Student: The target is an anti-sigma factor antagonist from Bacillota.

Target sequence: MSFQIEKFIEDKKVRIVPVGDLDIVNSKGFKDEVLKLMDENQEILIDGEKLDYMDSTGLGVLISLYKKAKSTNSKLRLTKLKPNIYKLLDITGLNNVFEII

Starting minibinder: SSEELEELEDLLLALILYIKYLLQEASSVEEELEELKKEIERAVEKFLEKQEKSNSEEEIEKSEKELYDELEEIDEKLAKIAKKIEKEEEEKQ

The predicted pose of the binder on its target:
Amino acid sequence: MSFQIEKFIEDKKVRIVPVGDLDIVNSKGFKDEVLKLMDENQEILIDGEKLDYMDSTGLGVLISLYKKAKSTNSKLRLTKLKPNIYKLLDITGLNNVFEII
Amino acid sequence: SSEELEELEDLLLALILYIKYLLQEASSVEEELEELKKEIERAVEKFLEKQEKSNSEEEIEKSEKELYDELEEIDEKLAKIAKKIEKEEEEKQ
Repeated sequence: MSFQIEKFIEDKKVRIVPVGDLDIVNSKGFKDEVLKLMDENQEILIDGEKLDYMDSTGLGVLISLYKKAKSTNSKLRLTKLKPNIYKLLDITGLNNVFEII
Repeated sequence: SSEELEELEDLLLALILYIKYLLQEASSVEEELEELKKEIERAVEKFLEKQEKSNSEEEIEKSEKELYDELEEIDEKLAKIAKKIEKEEEEKQ
């Protein structure tokens, strides 16, 4: 079992914990799940504590989610990113786009 | 559709940014990454040419699907390069 999504929902705030690798196999499923939660909630926190790896497909999903959150005035934040994920965002300049707390 | 085009744009941007990231992380794969950049450029050029010649929604949707398929193949190659780099870094440490 290489990828899972843990969800913790409280009062229109949701913390989503992707577990494992976010790649071409599971990125669409992850995107669809977060989009559904955005329709029902005002604040989305993606917690990267258990996110080990992300490829370009996963990065594309994050870009899509950011654009959707902006268009719907939903709050999207990232937290607890592992060093490799943080470095990816830093080198690509996306650390200036995403709200990382 | 406009949703499909947005997904193509997001994937395209992600691929370009990820190649930039890998180019900074490992010089050992520079040639492979430059080849993937050329594949992306050619795929986009072909897509734009077909879009200019399209006279129907079916032709537009076909060209979008073709681009999506090409970008997915490139993404799979890029993911393999990234995994190879990660493995090489672990072996050096």

All structures and binding effects here are computed predictions, not measurements.

The binder's Tyr18, in helix 1, rests against the target's Asp55, Ser56 and Leu88 and hydrogen-bonds to its Met54 backbone. What does Tyr18Phe do?

Tutor: It is predicted to be neutral, so the starting design remains the current lead. Phenylalanine gives up the hydrogen bond but keeps the packing, suggesting that the ring matters more than the hydroxyl.

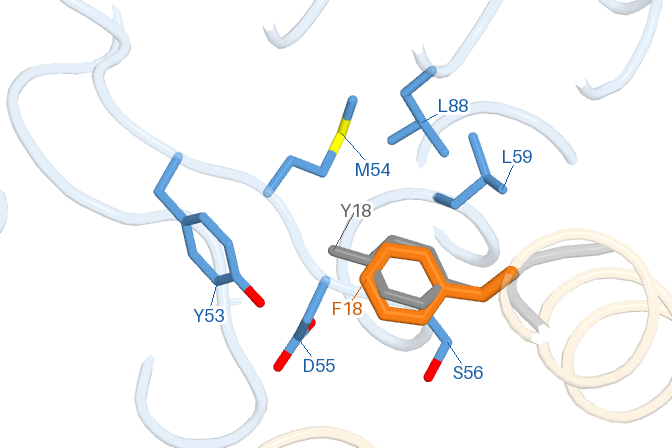
Tyr18Phe, with the old side chain gray, the new one orange and target residues, including Met54, Asp55, Ser56 and Leu88, blue. These views use one predicted model apiece and draw its polar contacts as dashes; only those that persist from model to model count as bonds in the text.

Student: Glu7, in the same helix, forms a salt bridge with target Lys31. What about Glu7Gln?

Tutor: Predicted affinity falls. Glutamine only grazes Lys31, and losing the negative charge is a plausible cause.

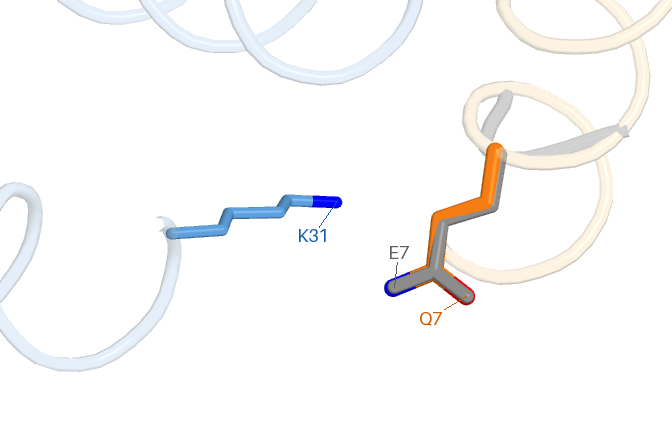
Glu7Gln beside target Lys31.

Student: Ala14, also in helix 1, sits against target Leu59. How does Ala14Leu fare?

Tutor: That design is far less likely to bind, by the model. It cannot be placed reliably on the target, possibly because leucine needs more room than this spot offers.

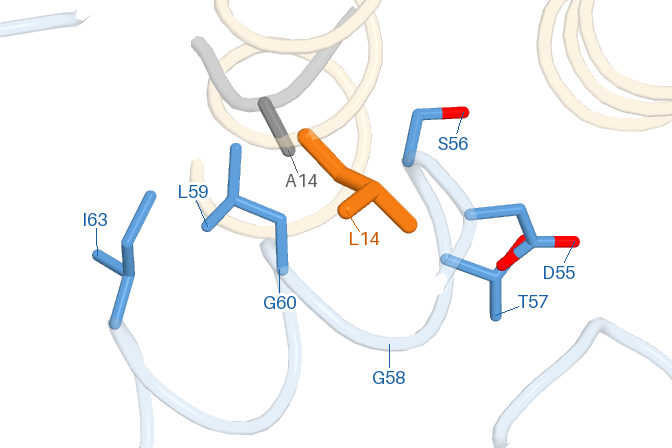
Ala14Leu overlaid on the earlier design's pose, near target Ser56, Leu59, Gly60 and Ile63.

Student: Farther along helix 1, Glu25 lies against target Lys87 and pairs with its charge. What happens with Glu25Asp?

Tutor: It is predicted to impair binding. Aspartate keeps the salt bridge but loses the packing, while binder Tyr21 now meets Lys87. Glutamate's extra carbon probably supplies useful contact.

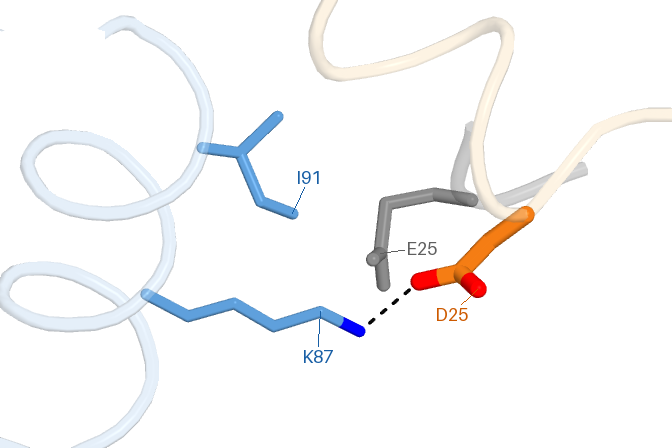
Glu25Asp with target Lys87 and Ile91.

Student: In binder helix 3, Ala82 just brushes target Tyr53. What does Ala82Glu bring?

Tutor: Predicted affinity is about unchanged, and the substitution is not kept. Glutamate lies against Tyr53 and hydrogen-bonds to it, and binder Glu25 gains contact with target Ile91. Extra contacts need not bring a net benefit.

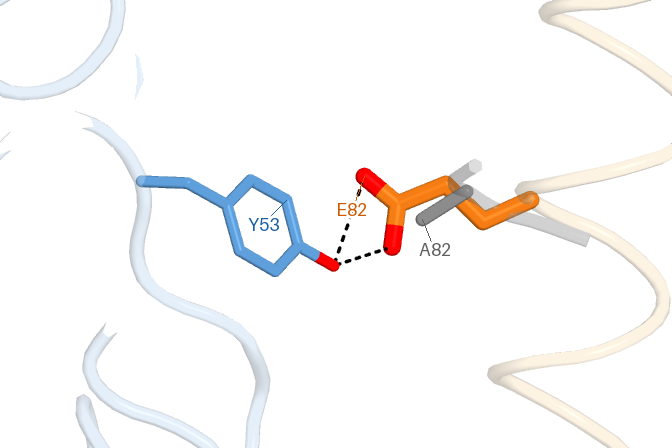
Ala82Glu beside target Tyr53.

Student: Back at the binder's partner for target Lys87, what about Glu25Ala?

Tutor: This is a poorer predicted binder. Alanine makes no lasting target contact, although binder Tyr21 again meets Lys87. Together with aspartate, it suggests that this position benefits from glutamate's reach.

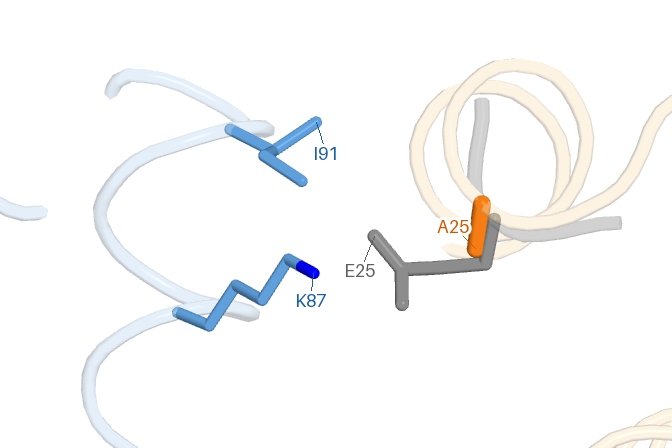
Glu25Ala with target Lys87 and Ile91.

Student: And Ala14His, where the binder's methyl group meets target Leu59?

Tutor: It is predicted to be strongly deleterious. As with leucine, no dependable bound arrangement emerges. Two chemically different, larger residues give the same result, which points to limited space.

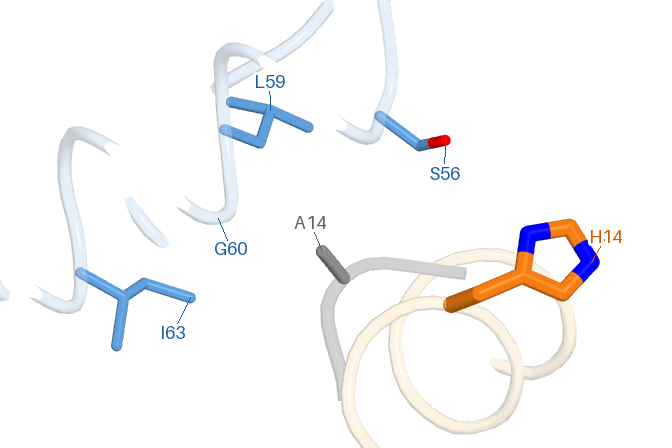
Ala14His near target Ser56, Leu59, Gly60 and Ile63.

Student: Tyr18Trp changes the ring lying against target Asp55, Ser56 and Leu88. What follows?

Tutor: Predicted affinity falls sharply, and the binder's placement becomes uncertain. A site that accepts tyrosine or phenylalanine may be too tight for tryptophan's fused rings.

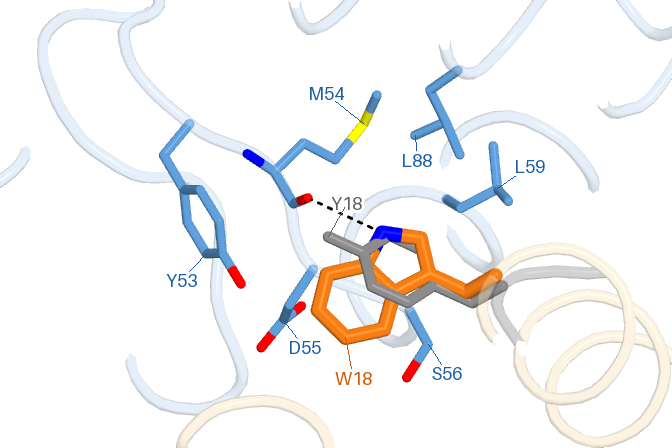
Tyr18Trp among target Tyr53, Met54, Asp55, Ser56, Leu59 and Leu88.

Student: Leu15, in helix 1, makes only glancing contact with target Ser56. How does Leu15Gln do?

Tutor: It is predicted to improve binding, and this design becomes the current lead. Glutamine still only skims Ser56. Binder Asp10 gains packing against target Ile63, binder Asp75 trades its hydrogen bond to target Thr57 for packing, and binder Tyr18 loses its bond to the target's Met54 backbone. These scattered shifts do not clearly explain the gain.

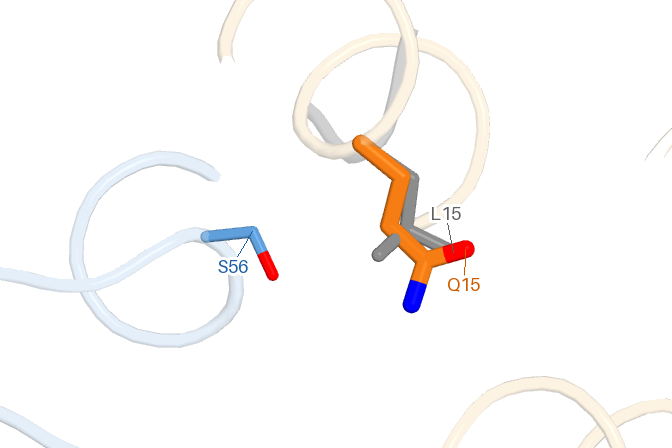
Leu15Gln beside target Ser56.

Student: Binder Leu11, a helical turn away, rests on target Thr57. What does adding Leu11Lys do?

Tutor: Predicted affinity rises, making Leu11Lys+Leu15Gln the current lead. Lysine has no persistent target contact, and the salt bridge from binder Glu7 to target Lys31 disappears, so the contacts do not account for the improvement. That bridge appears dispensable in this design.

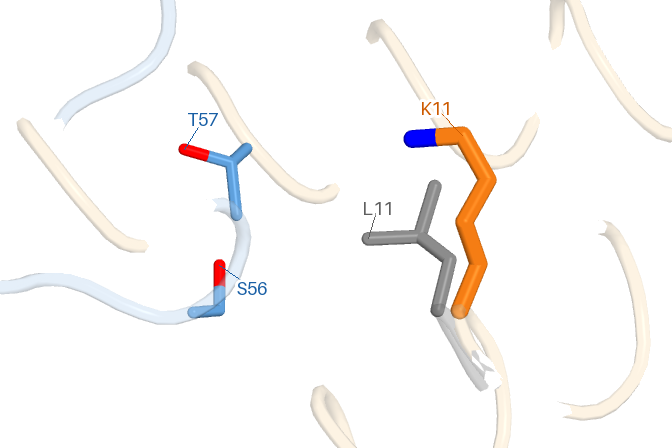
Leu11Lys with target Ser56 and Thr57.

Student: In this lead, binder Tyr18 hydrogen-bonds to target Tyr53 and still lies against target Asp55, Ser56 and Leu88. What does Tyr18Phe do here?

Tutor: It gives a better predicted binder and joins the current lead. Phenylalanine retains the packing without the hydrogen bond. The same substitution is neutral in the starting design, so its value seems to depend on the surrounding sequence, for reasons the contacts leave open.

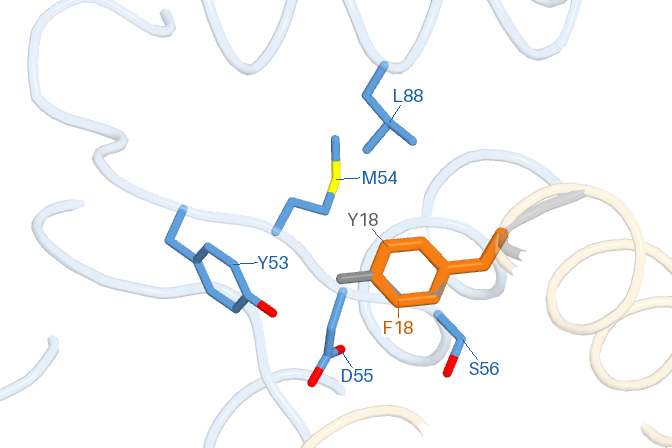
Tyr18Phe among target Tyr53, Met54, Asp55, Ser56 and Leu88.

Student: Leu78, in binder helix 3, scarcely reaches target Ser56. What about Leu78Gln?

Tutor: By the model, the design is much less likely to bind. Glutamine does gain a hydrogen bond to Ser56. Perhaps leucine supports the packing of the binder's own helices, or a polar group is costly to bury here.

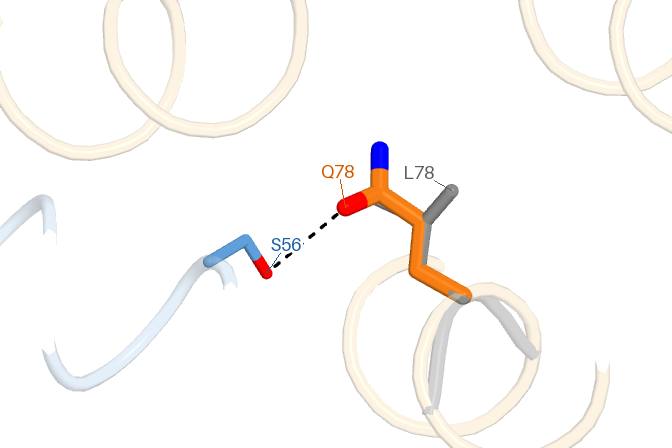
Leu78Gln beside target Ser56.

Student: Binder Ala82 still only brushes target Tyr53. How does Ala82Glu fare in the current lead?

Tutor: Here it is predicted to be deleterious. Glutamate again makes a hydrogen bond and packs against Tyr53. The cost of drawing a charge out of water may offset those contacts in both designs, though why the balance is worse here is unclear.

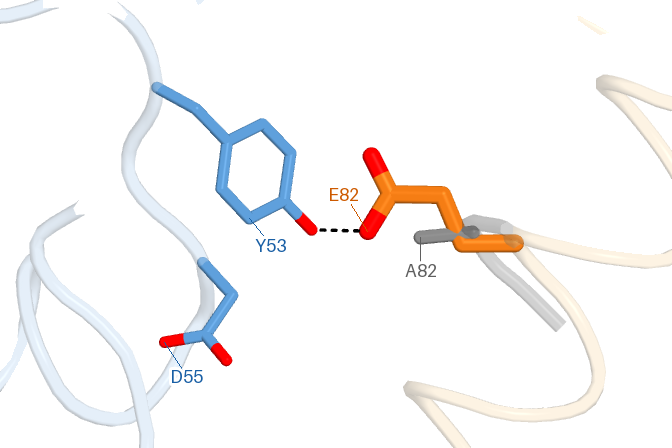
Ala82Glu with target Tyr53 and Asp55.

Student: Leu17, in helix 1, nestles against target Thr92 and Leu94. What happens with Leu17Gly?

Tutor: Predicted affinity falls steeply. Glycine hardly reaches Thr92, and binder Leu13 loses contact with target Ile63. A new salt bridge from binder Glu9 to target Lys67 and contact between binder Tyr21 and target Lys87 do not compensate. Lost hydrophobic packing is the likely cause, and glycine may also loosen the helix.

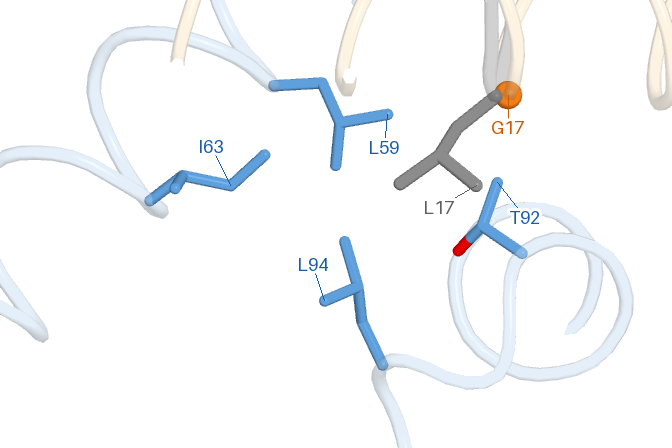
Leu17Gly near target Leu59, Ile63, Thr92 and Leu94.

Student: What about Leu17Arg, facing the same target pair?

Tutor: It is predicted to impair binding severely. Arginine still lies against Thr92 and Leu94 and adds a hydrogen bond to the Thr92 backbone. Placing a charge in this largely nonpolar patch probably costs more than the bond returns.

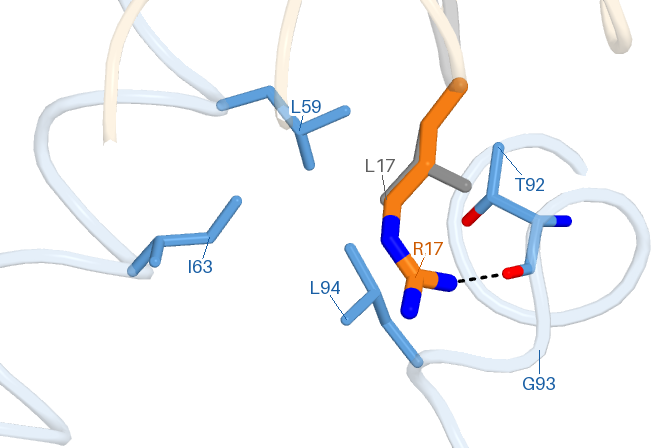
Leu17Arg near target Leu59, Ile63, Thr92, Gly93 and Leu94.

Student: And Leu17His, with a ring replacing the leucine that touches target Thr92 and Leu94?

Tutor: That is a far poorer predicted binder. Histidine also keeps both contacts and bonds to the Thr92 backbone. Binder Tyr21 gains contact with target Lys87, while binder Glu76 loses contact with target Ile24. All three replacements suggest that this patch needs leucine's nonpolar bulk and shape.

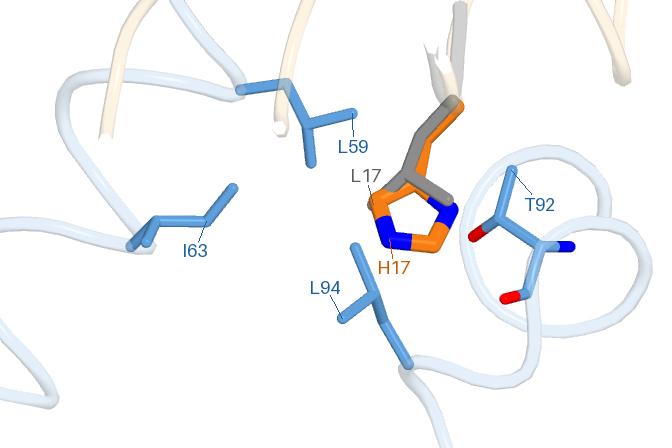
Leu17His near target Leu59, Ile63, Thr92 and Leu94.

Student: Which design is best overall?

Tutor: Leu11Lys+Leu15Gln+Tyr18Phe, a far better predicted binder than the start, with a confidently modelled interface.

Its sequence: SSEELEELEDKLLAQILFIKYLLQEASSVEEELEELKKEIERAVEKFLEKQEKSNSEEEIEKSEKELYDELEEIDEKLAKIAKKIEKEEEEKQ

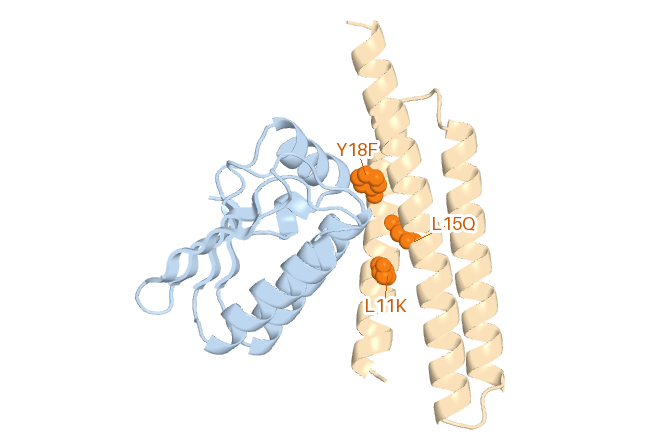
The final complex, with the target pale blue, the binder pale orange and the side chains of Leu11Lys+Leu15Gln+Tyr18Phe as orange spheres.

Student: What does this target want from a binder?

Tutor: The predictions favor a closely fitted, largely nonpolar face on helix 1: small Ala14 against target Leu59, aliphatic Leu17 against target Thr92 and Leu94, and a single aromatic ring at 18 against target Asp55, Ser56 and Leu88. They prefer polar Lys11 and Gln15 to the leucines beside that face and, with those present, phenylalanine at 18. Glutamate is favored at 25, where it reaches target Lys87, and over glutamine at 7, at least in the starting design.

Other modelled contacts are untested by substitution. Binder Leu13 meets target Ile63, binder Tyr21 covers target Leu88 and Ile91, and binder Glu6 and Asp10 pair with target Lys67. From helix 3, Asp75 hydrogen-bonds to target Ser56 and joins Glu76 against target Ile24.

The predictions argue against bulk at binder position 14, tryptophan at 18, glycine or polar residues at 17, shorter side chains at 25, glutamine at 78 and glutamate at 82. On this surface, they favor preserving nonpolar fit over trading it for an extra hydrogen bond.